# A minibinder for a Bradyrhizobium cold shock domain

An exposed phenylalanine, lying among other aromatic rings on the face of a sheet, marks this site on a cold shock domain-containing protein from Bradyrhizobium. All structures and outcomes here are computed, with each swap's effect inferred from a predicted complex rather than measured.

Target sequence: MLGTVVKWFDENRFGFAKPDTLPFDVFVHADSIIDQGRLHVGQRIAFDLAPTARMGLKPRAARVSIVGAASFDEPPSRSRQKN

Starting binder, 94 residues: SLRMKLLNKLFKKFMKKVLKKILKAKKTSKSIIELHAEGMKILKNELDEYVKLLKSKGMRMSKKQNDAFIEMINAFIDGELTEKKVEELIKKGN

This is the structural model for those sequences.
Amino acid sequence: MLGTVVKWFDENRFGFAKPDTLPFDVFVHADSIIDQGRLHVGQRIAFDLAPTARMGLKPRAARVSIVGAASFDEPPSRSRQKN
Amino acid sequence: SLRMKLLNKLFKKFMKKVLKKILKAKKTSKSIIELHAEGMKILKNELDEYVKLLKSKGMRMSKKQNDAFIEMINAFIDGELTEKKVEELIKKGN
């Protein structure tokens, strides 16, 4: 699923993203970012949604990656961190 | 210290304000999706205002307070947010 970061609390290490196809924001924790990327407002991200048992909604992002970033499965390169 | 006591007092006020707004949204929302959308907006906007307030005073949330607020977000998402839970989380943030 694709979405856009709408708020990022850098010191708090979490934020919120708006999915392209859902009418609500989802919660994103920095520990869910699989490429160790830093997020900022306007960043395009790809993610999975984690289910909630009670509401049948999936409002938590998991396996978050920056669109266009190199994957961790690629051979190491000098641009492992942001560039 | 006096700054730590102020930080704890501000955190308590913040957490209670967020709870009050979420409980109001629960009374006025017409669907589970509407409640979720409004609650996530409240959590986001109230934290933004609170972080700005703390920054203006040369302060930031402690790790305990940050973790307690993350628990509040998750409790809301899971449909488990109550007044009792918020009182417990305020205490964890001290």
């Amino acid at each position: 699923m694709l979405g856009t970061v709408v708020k990022w609390f850098d010191e708090n290490r979490f934020g919120f993203a708006k999915p392209d196809t859902l009418p609500f924001d989802v919660f994103v924790h920095a520990d869910s970012i699989i490429d160790q990327g830093r997020l900022h407002v306007g960043q395009r991200i790809a993610f999975d949604l984690a289910p909630t048992a009670r509401m049948g909604l999936k409002p938590r992002a998991a396996r978050v990656s920056i669109v266009g970033a190199a994957s961790f499965d690629e051979p190491p390169s000098r641009s492992r961190q942001k560039n | 210290s006096l700054r730590m006591k102020l930080l704890n007092k501000l955190f308590k006020k913040f957490m209670k304000k967020v709870l009050k707004k979420i409980l109001k949204a629960k009374k006025t929302s017409k669907s589970i999706i509407e409640l979720h959308a409004e609650g996530m907006k409240i959590l986001k906007n109230e934290l933004d205002e609170y972080v700005k307030l703390l920054k203006s005073k040369g302060m930031r949330m402690s790790k305990k307070q940050n973790d307690a607020f993350i628990e509040m977000i998750n409790a809301f998402i899971d449909g488990e947010l109550t007044e009792k839970k918020v009182e417990e989380l305020i205490k964890k943030g001290n």

That phenylalanine is the target's Phe14, and its neighbours are Phe9, Phe16 and Phe27. Around them lie the target's Lys7 and Asp25 and a loop running through Arg60. The binder covers this face with helices 2 and 3, and has an Arg60 of its own in a loop.

Swaps are always in the binder. Each variant is built on and compared with the template, the best design so far, which is initially the starting binder.

## The aromatic face and its charged rim

With Ile73Tyr and Asn74Val, the predicted complex seems more loosely bound. Ile73 in helix 3 rests on the target's Phe14 and Phe27, whereas tyrosine leaves Phe14 for the target's Arg60. Position 74 makes little contact either way. Binder Ile77 and Asp78 both lose touch with that arginine, so the larger ring may be displacing them.

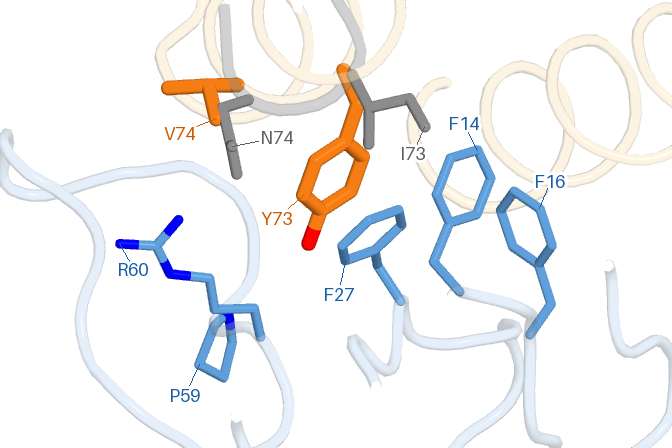
Ile73Tyr and Asn74Val near target Phe14, Phe27 and Arg60, with old side chains gray, new ones orange and target residues blue. These views use one predicted model apiece and draw its polar contacts as dashes; the text counts only contacts that most of the models share.

With Lys44Arg and Asp78His, the binder is predicted to bind about as tightly. In helix 2, arginine preserves the lysine's packing against target Lys7 and Phe16 and its salt bridge to Asp25. Histidine gives up Asp78's hydrogen bond to target Thr52 and salt bridge to target Arg60, which suggests these are dispensable here.

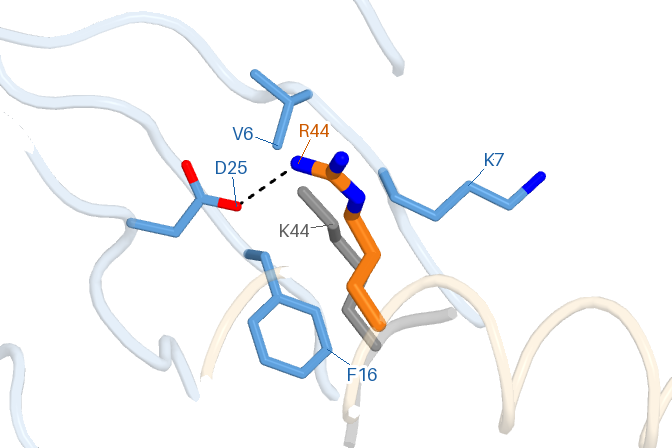
Lys44Arg beside target Lys7, Phe16 and Asp25.

The modelled hold of the Met40Asn and Phe69Asn variant is neither firmer nor looser. Met40 spreads across target Phe16, Asp25, Val26 and Phe27. Asparagine keeps Phe16 and hydrogen-bonds to the backbone of Asp25 and Pro59, while Asn69 only grazes target Phe14, where Phe69 packed. The new hydrogen bonds may offset the lost nonpolar contact.

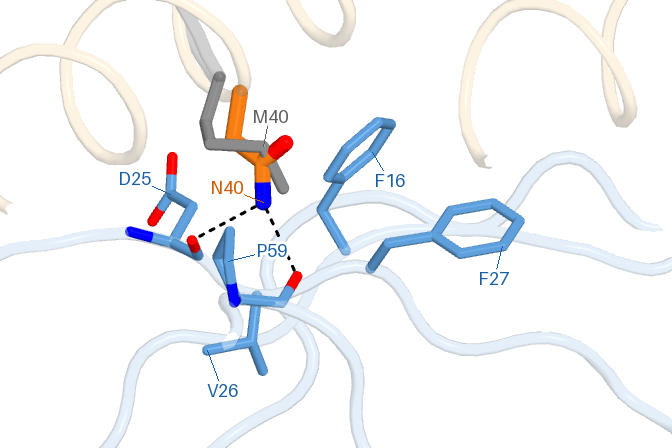
Met40Asn among target Phe16, Asp25, Phe27 and Pro59.

Ile70Tyr and Asn74Trp greatly weaken the predicted association. Tyr70 extends beyond the isoleucine's contact with target Phe14 to Phe27 and His29, and Trp74 settles against target Arg60, which the asparagine only brushed. That arginine loses its salt bridge to binder Asp78. The added contacts do not explain so large a drop, though the rings may crowd helix 3.

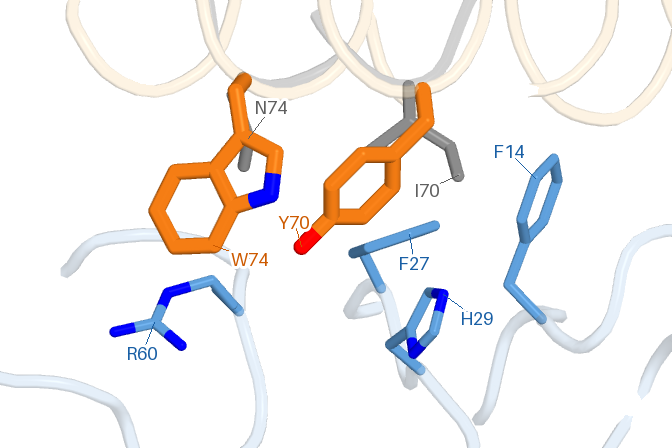
Ile70Tyr and Asn74Trp with target Phe14, Phe27, His29 and Arg60.

Ala37Trp and Asp48Phe, both in helix 2, give a worse predicted fit. Tryptophan keeps the alanine's contact with target Phe24 and adds a hydrogen bond to the backbone of Pro23. Phe48 lies against target Lys7 and Phe9 as the aspartate did, but cannot pair with the lysine's charge, a plausible cause of the loss.

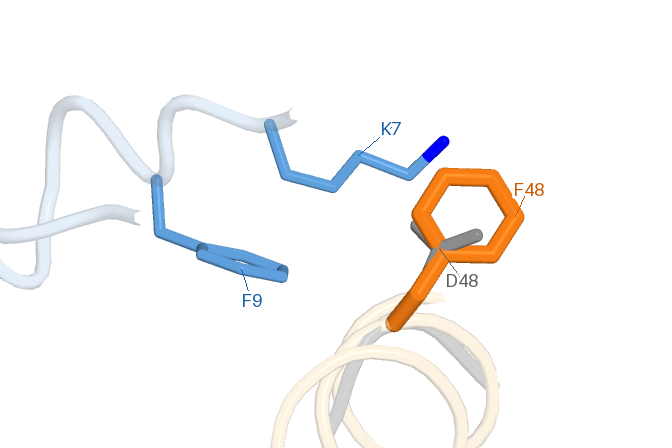
Asp48Phe next to target Lys7 and Phe9.

With Lys44Tyr and Phe69His, the modelled interaction suffers badly. Tyrosine adds packing on target Val6 and Phe9 but loses the salt bridge to Asp25, which binder Lys41 takes over. His69 stays on target Phe14, and binder Arg60 parts from target Glu11. Extra packing may be a poor substitute for a positive charge at 44, although the histidine could contribute.

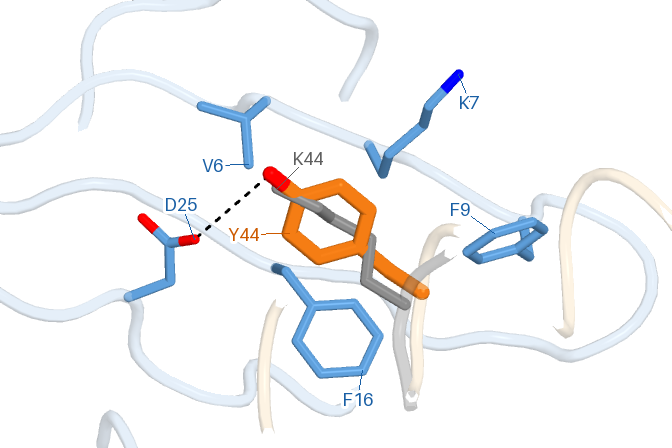
Lys44Tyr with target Val6, Lys7, Phe9, Phe16 and Asp25.

With Lys44Asp and Ile70Asn, the predicted complex seems far more loosely bound. The model cannot place this binder reliably, so its contacts are unknown. Repulsion is a reasonable guess, since an acid replaces the partner of target Asp25. Asparagine also removes a nonpolar side chain that covered target Phe14.

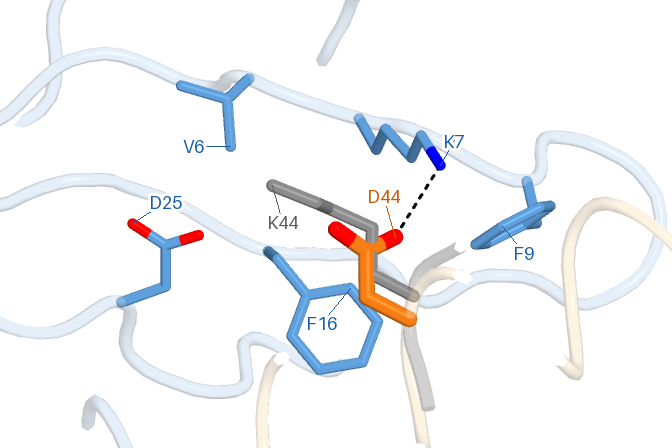
Lys44Asp in the region of target Lys7, Phe16 and Asp25.

With Lys44Arg and Arg60Lys, the binder is expected to bind about as tightly as the template. Arg44 again reproduces the lysine's contacts. In the binder's loop, Lys60 comes only marginally close to target Glu11, where the arginine formed a salt bridge, so that pairing appears to matter little.

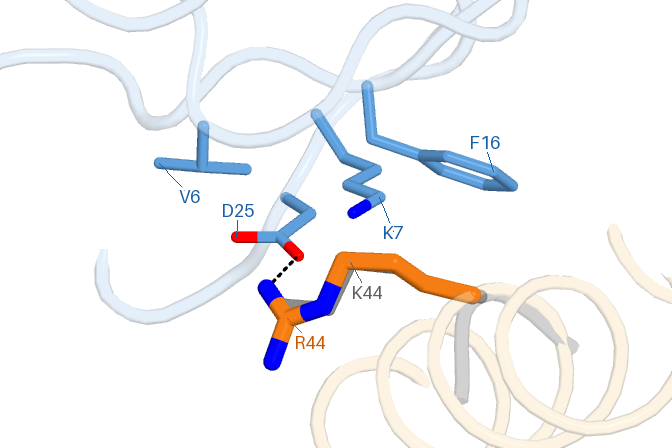
Lys44Arg facing target Lys7, Phe16 and Asp25.

## The target's Arg60 loop and the Phe9 edge

The predicted hold of the Asn74Gly and Asp78Leu variant is far looser, and its position on the target is uncertain. Leucine cannot make the aspartate's polar links to target Thr52 and Arg60, but losing those was tolerated with histidine. Asn74 had little contact to lose, so destabilization of helix 3 by glycine is one possible explanation.

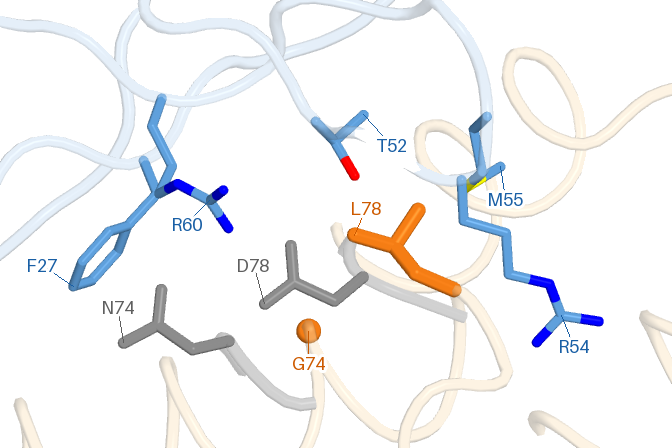
Asp78Leu and Asn74Gly laid onto the earlier design's pose, near target Phe27, Thr52 and Arg60.

Leu47Phe and Ile73Tyr leave the computed association essentially unchanged. Phe47 keeps the leucine's contacts with target Phe9 and Phe14 and also reaches Asn12. Tyr73 again trades target Phe14 for Arg60, separating that arginine from binder Ile77 and Asp78, and now hydrogen-bonds to the backbone of target Pro59. Gains and losses may be cancelling.

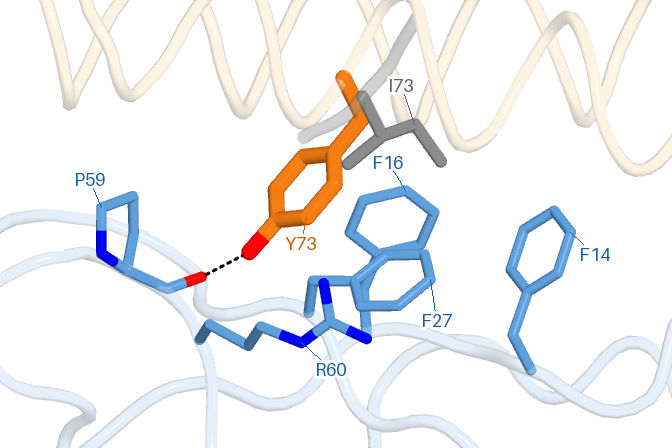
Ile73Tyr among target Phe14, Phe27, Pro59 and Arg60.

For Leu47Pro and Asp78Met, the predicted fit is worse than the template's. Proline still touches target Phe9 but no longer reaches Phe14, and it tends to distort a helix. Met78 exchanges the aspartate's polar links for packing on target Thr52 and Ala53. Binder Ala37 also leaves target Phe24, consistent with a disturbed helix 2.

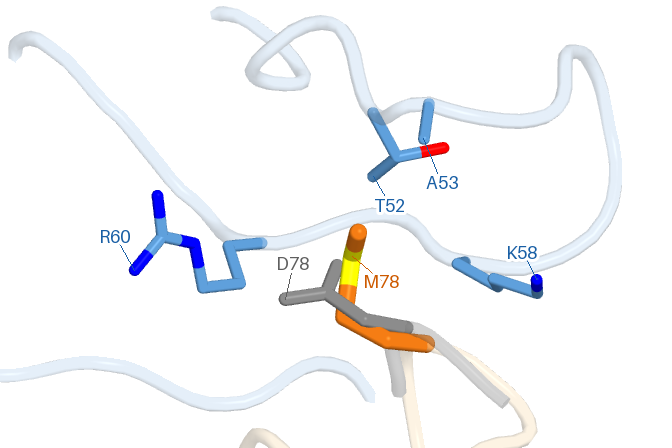
Asp78Met near target Thr52, Ala53 and Arg60.

With Ser29Ala and Leu47Met, the modelled interaction benefits. Loop position 29 has no lasting contact with the target before or after. Met47 keeps target Phe9 and Phe14 and extends to Asn12, while binder Val51 joins the packing on Phe9. A flexible nonpolar chain plausibly suits these rings, though neither swap is tested alone. Both are carried into the template.

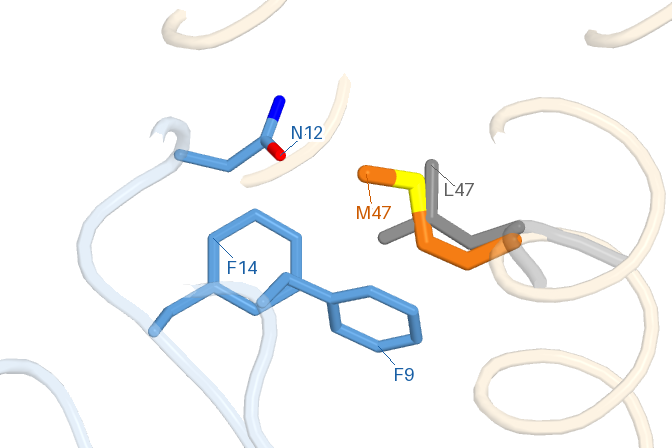
Leu47Met against target Phe9, Asn12 and Phe14.

With His36Gln and Lys44Arg, the predicted complex seems more tightly bound. His36 in helix 2 leans on target Leu57, whereas glutamine hydrogen-bonds to that residue's backbone. Binder Ile77 and Asp78 also pick up target Lys58. Arg44 retains the lysine's contacts and brought no gain in earlier pairings, which points to the glutamine without proving it. The template takes both swaps.

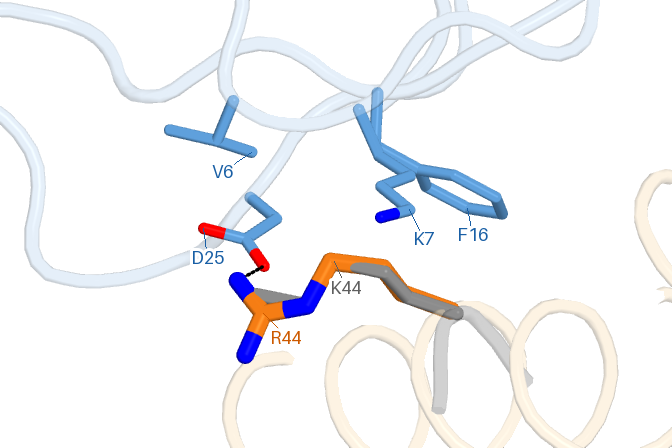
Lys44Arg alongside target Lys7, Phe16 and Asp25.

## Helix 3 and the Lys7 patch

With Ile73Tyr and Asp78Trp, the binder is predicted to bind less tightly. Tyrosine once more leaves target Phe14 for Arg60 and the Pro59 backbone, and binder Asn74 and Ile77 lose their contacts with that arginine. Trp78 only skims target Arg54 and Lys58, forfeiting the aspartate's salt bridges to Lys58 and Arg60. The added bulk seems to unsettle the fit along this loop.

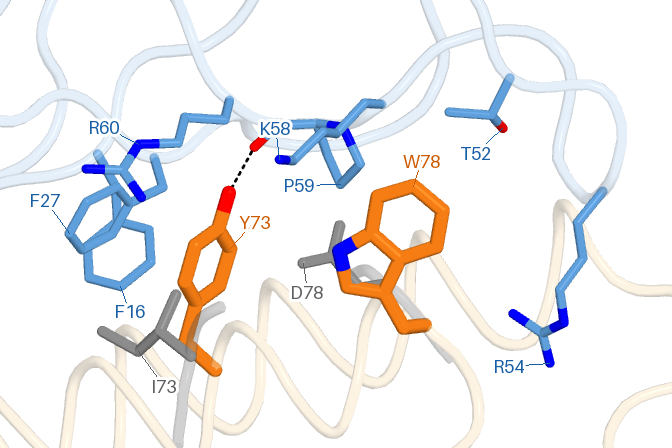
Ile73Tyr and Asp78Trp with target Phe27, Lys58, Pro59 and Arg60.

The computed hold of the Asp48Glu and Phe69Tyr variant is about level with the template's. Glutamate preserves the packing on target Lys7 and Phe9 and the salt bridge to the lysine, and tyrosine stays on target Phe14. Each keeps the chemistry of the residue it replaces, which probably explains the tie.

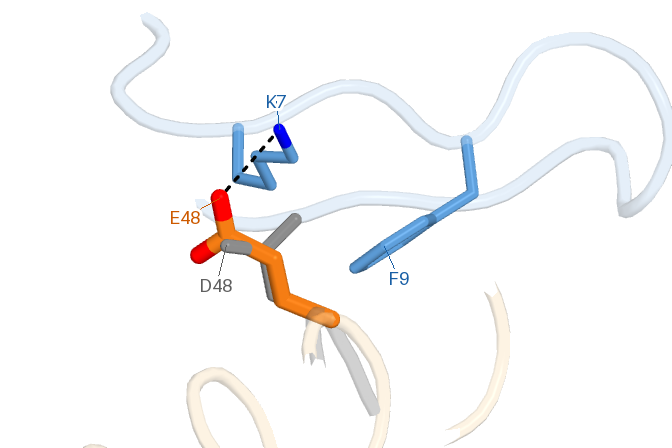
Asp48Glu beside target Lys7 and Phe9.

Asn66Leu and Ile77Tyr sharply weaken the predicted association. Asn66 in helix 3 hydrogen-bonds to both the side chain and backbone of target Asn12. Leucine cannot, and packs on Phe14 instead. Tyr77 retains target Lys58 and Pro59 but loses Arg60. Binder Ile70 and Ile73 both come off target Phe14, suggesting that helix 3 shifts.

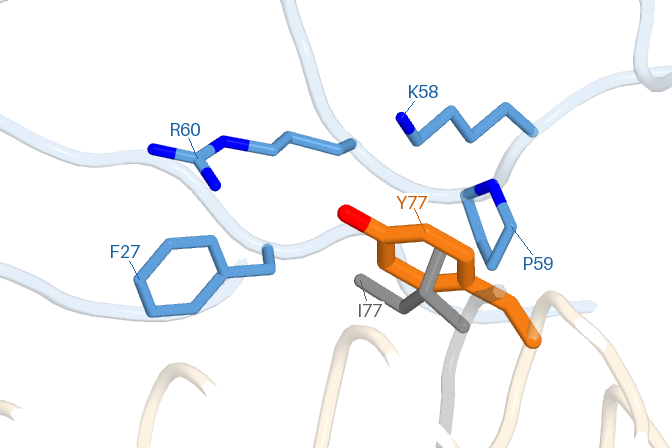
Ile77Tyr near target Lys58, Pro59 and Arg60.

For Arg44Ala and Ile77Leu, the predicted fit is much worse. Alanine still touches target Phe16 but loses Lys7 and the salt bridge to Asp25. Leucine keeps target Pro59 and Arg60 but not Lys58. Binder Ile73 slips off target Phe14, and binder Asp78 parts from target Arg60. The missing charge at 44 fits earlier losses, although either swap could be responsible.

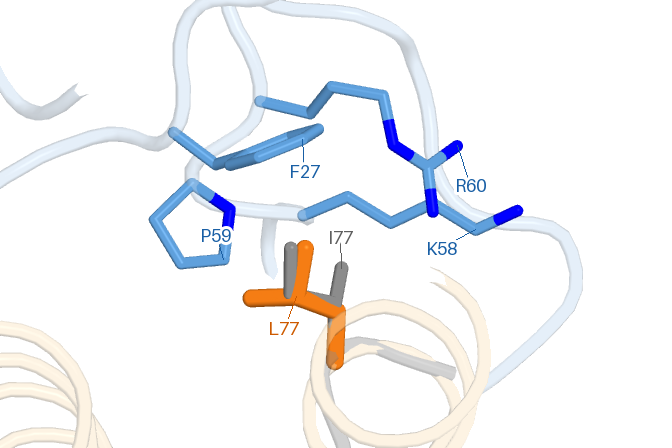
Ile77Leu by target Lys58, Pro59 and Arg60.

With Arg44Ser and Ile77Met, the modelled interaction suffers. Serine, like alanine, keeps only target Phe16. Methionine preserves the isoleucine's packing on target Lys58, Pro59 and Arg60 and adds Phe27, though binder Asp78 loses its bridge to that arginine. The fuller packing may be why this drop is smaller than with alanine and leucine.

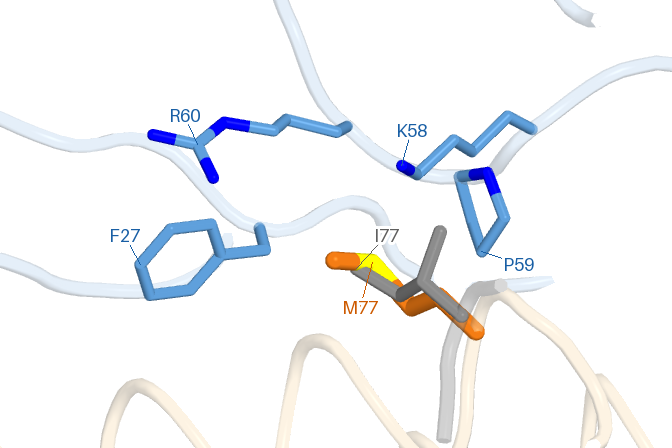
Ile77Met among target Phe27, Lys58, Pro59 and Arg60.

## The whole interface

The best design carries Ser29Ala, His36Gln, Lys44Arg and Leu47Met. It is predicted to bind far better than the starting binder, and its interface is modelled with confidence.

Final binder: SLRMKLLNKLFKKFMKKVLKKILKAKKTAKSIIELQAEGMKILRNEMDEYVKLLKSKGMRMSKKQNDAFIEMINAFIDGELTEKKVEELIKKGN

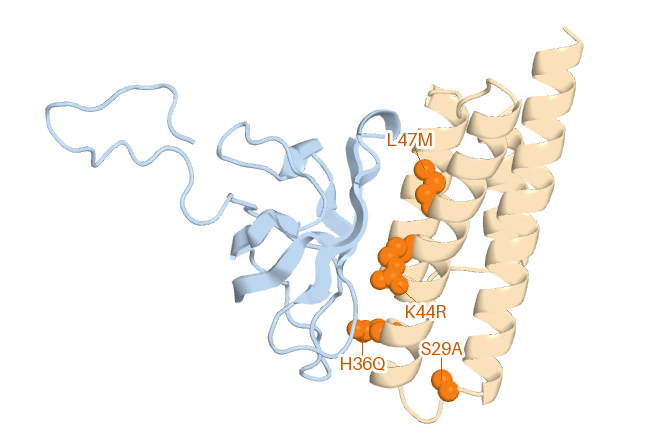
The final complex, with the target pale blue, the binder pale orange and side chains that differ from the start as orange spheres.

Since all swaps come in pairs, the preference at any one position is an inference. The predictions favor nonpolar cover for the target's phenylalanines: methionine at binder position 47 over Phe9 and Phe14, and isoleucines at 70 and 73 over Phe14 and Phe27. Ile77 suits the target's Lys58 to Arg60 stretch.

Around that core, they favor a long positive side chain at binder position 44 for target Asp25, with arginine and lysine both serving, and an acid at 48 for target Lys7. Binder Gln36 hydrogen-bonds to the target's Leu57 backbone, and binder Asn66 to target Asn12. Asp78 complements the target's basic loop, though histidine is tolerated in one pairing. Binder positions 40, 60 and 69 also accept some change.

The predictions argue against removing or reversing the charge at 44, putting proline or glycine into the contact helices, and adding large rings at 70, 74, 77 or 78. Tyrosine at 73 at best breaks even. On this target, a bigger side chain that touches more surface often fails to improve predicted binding.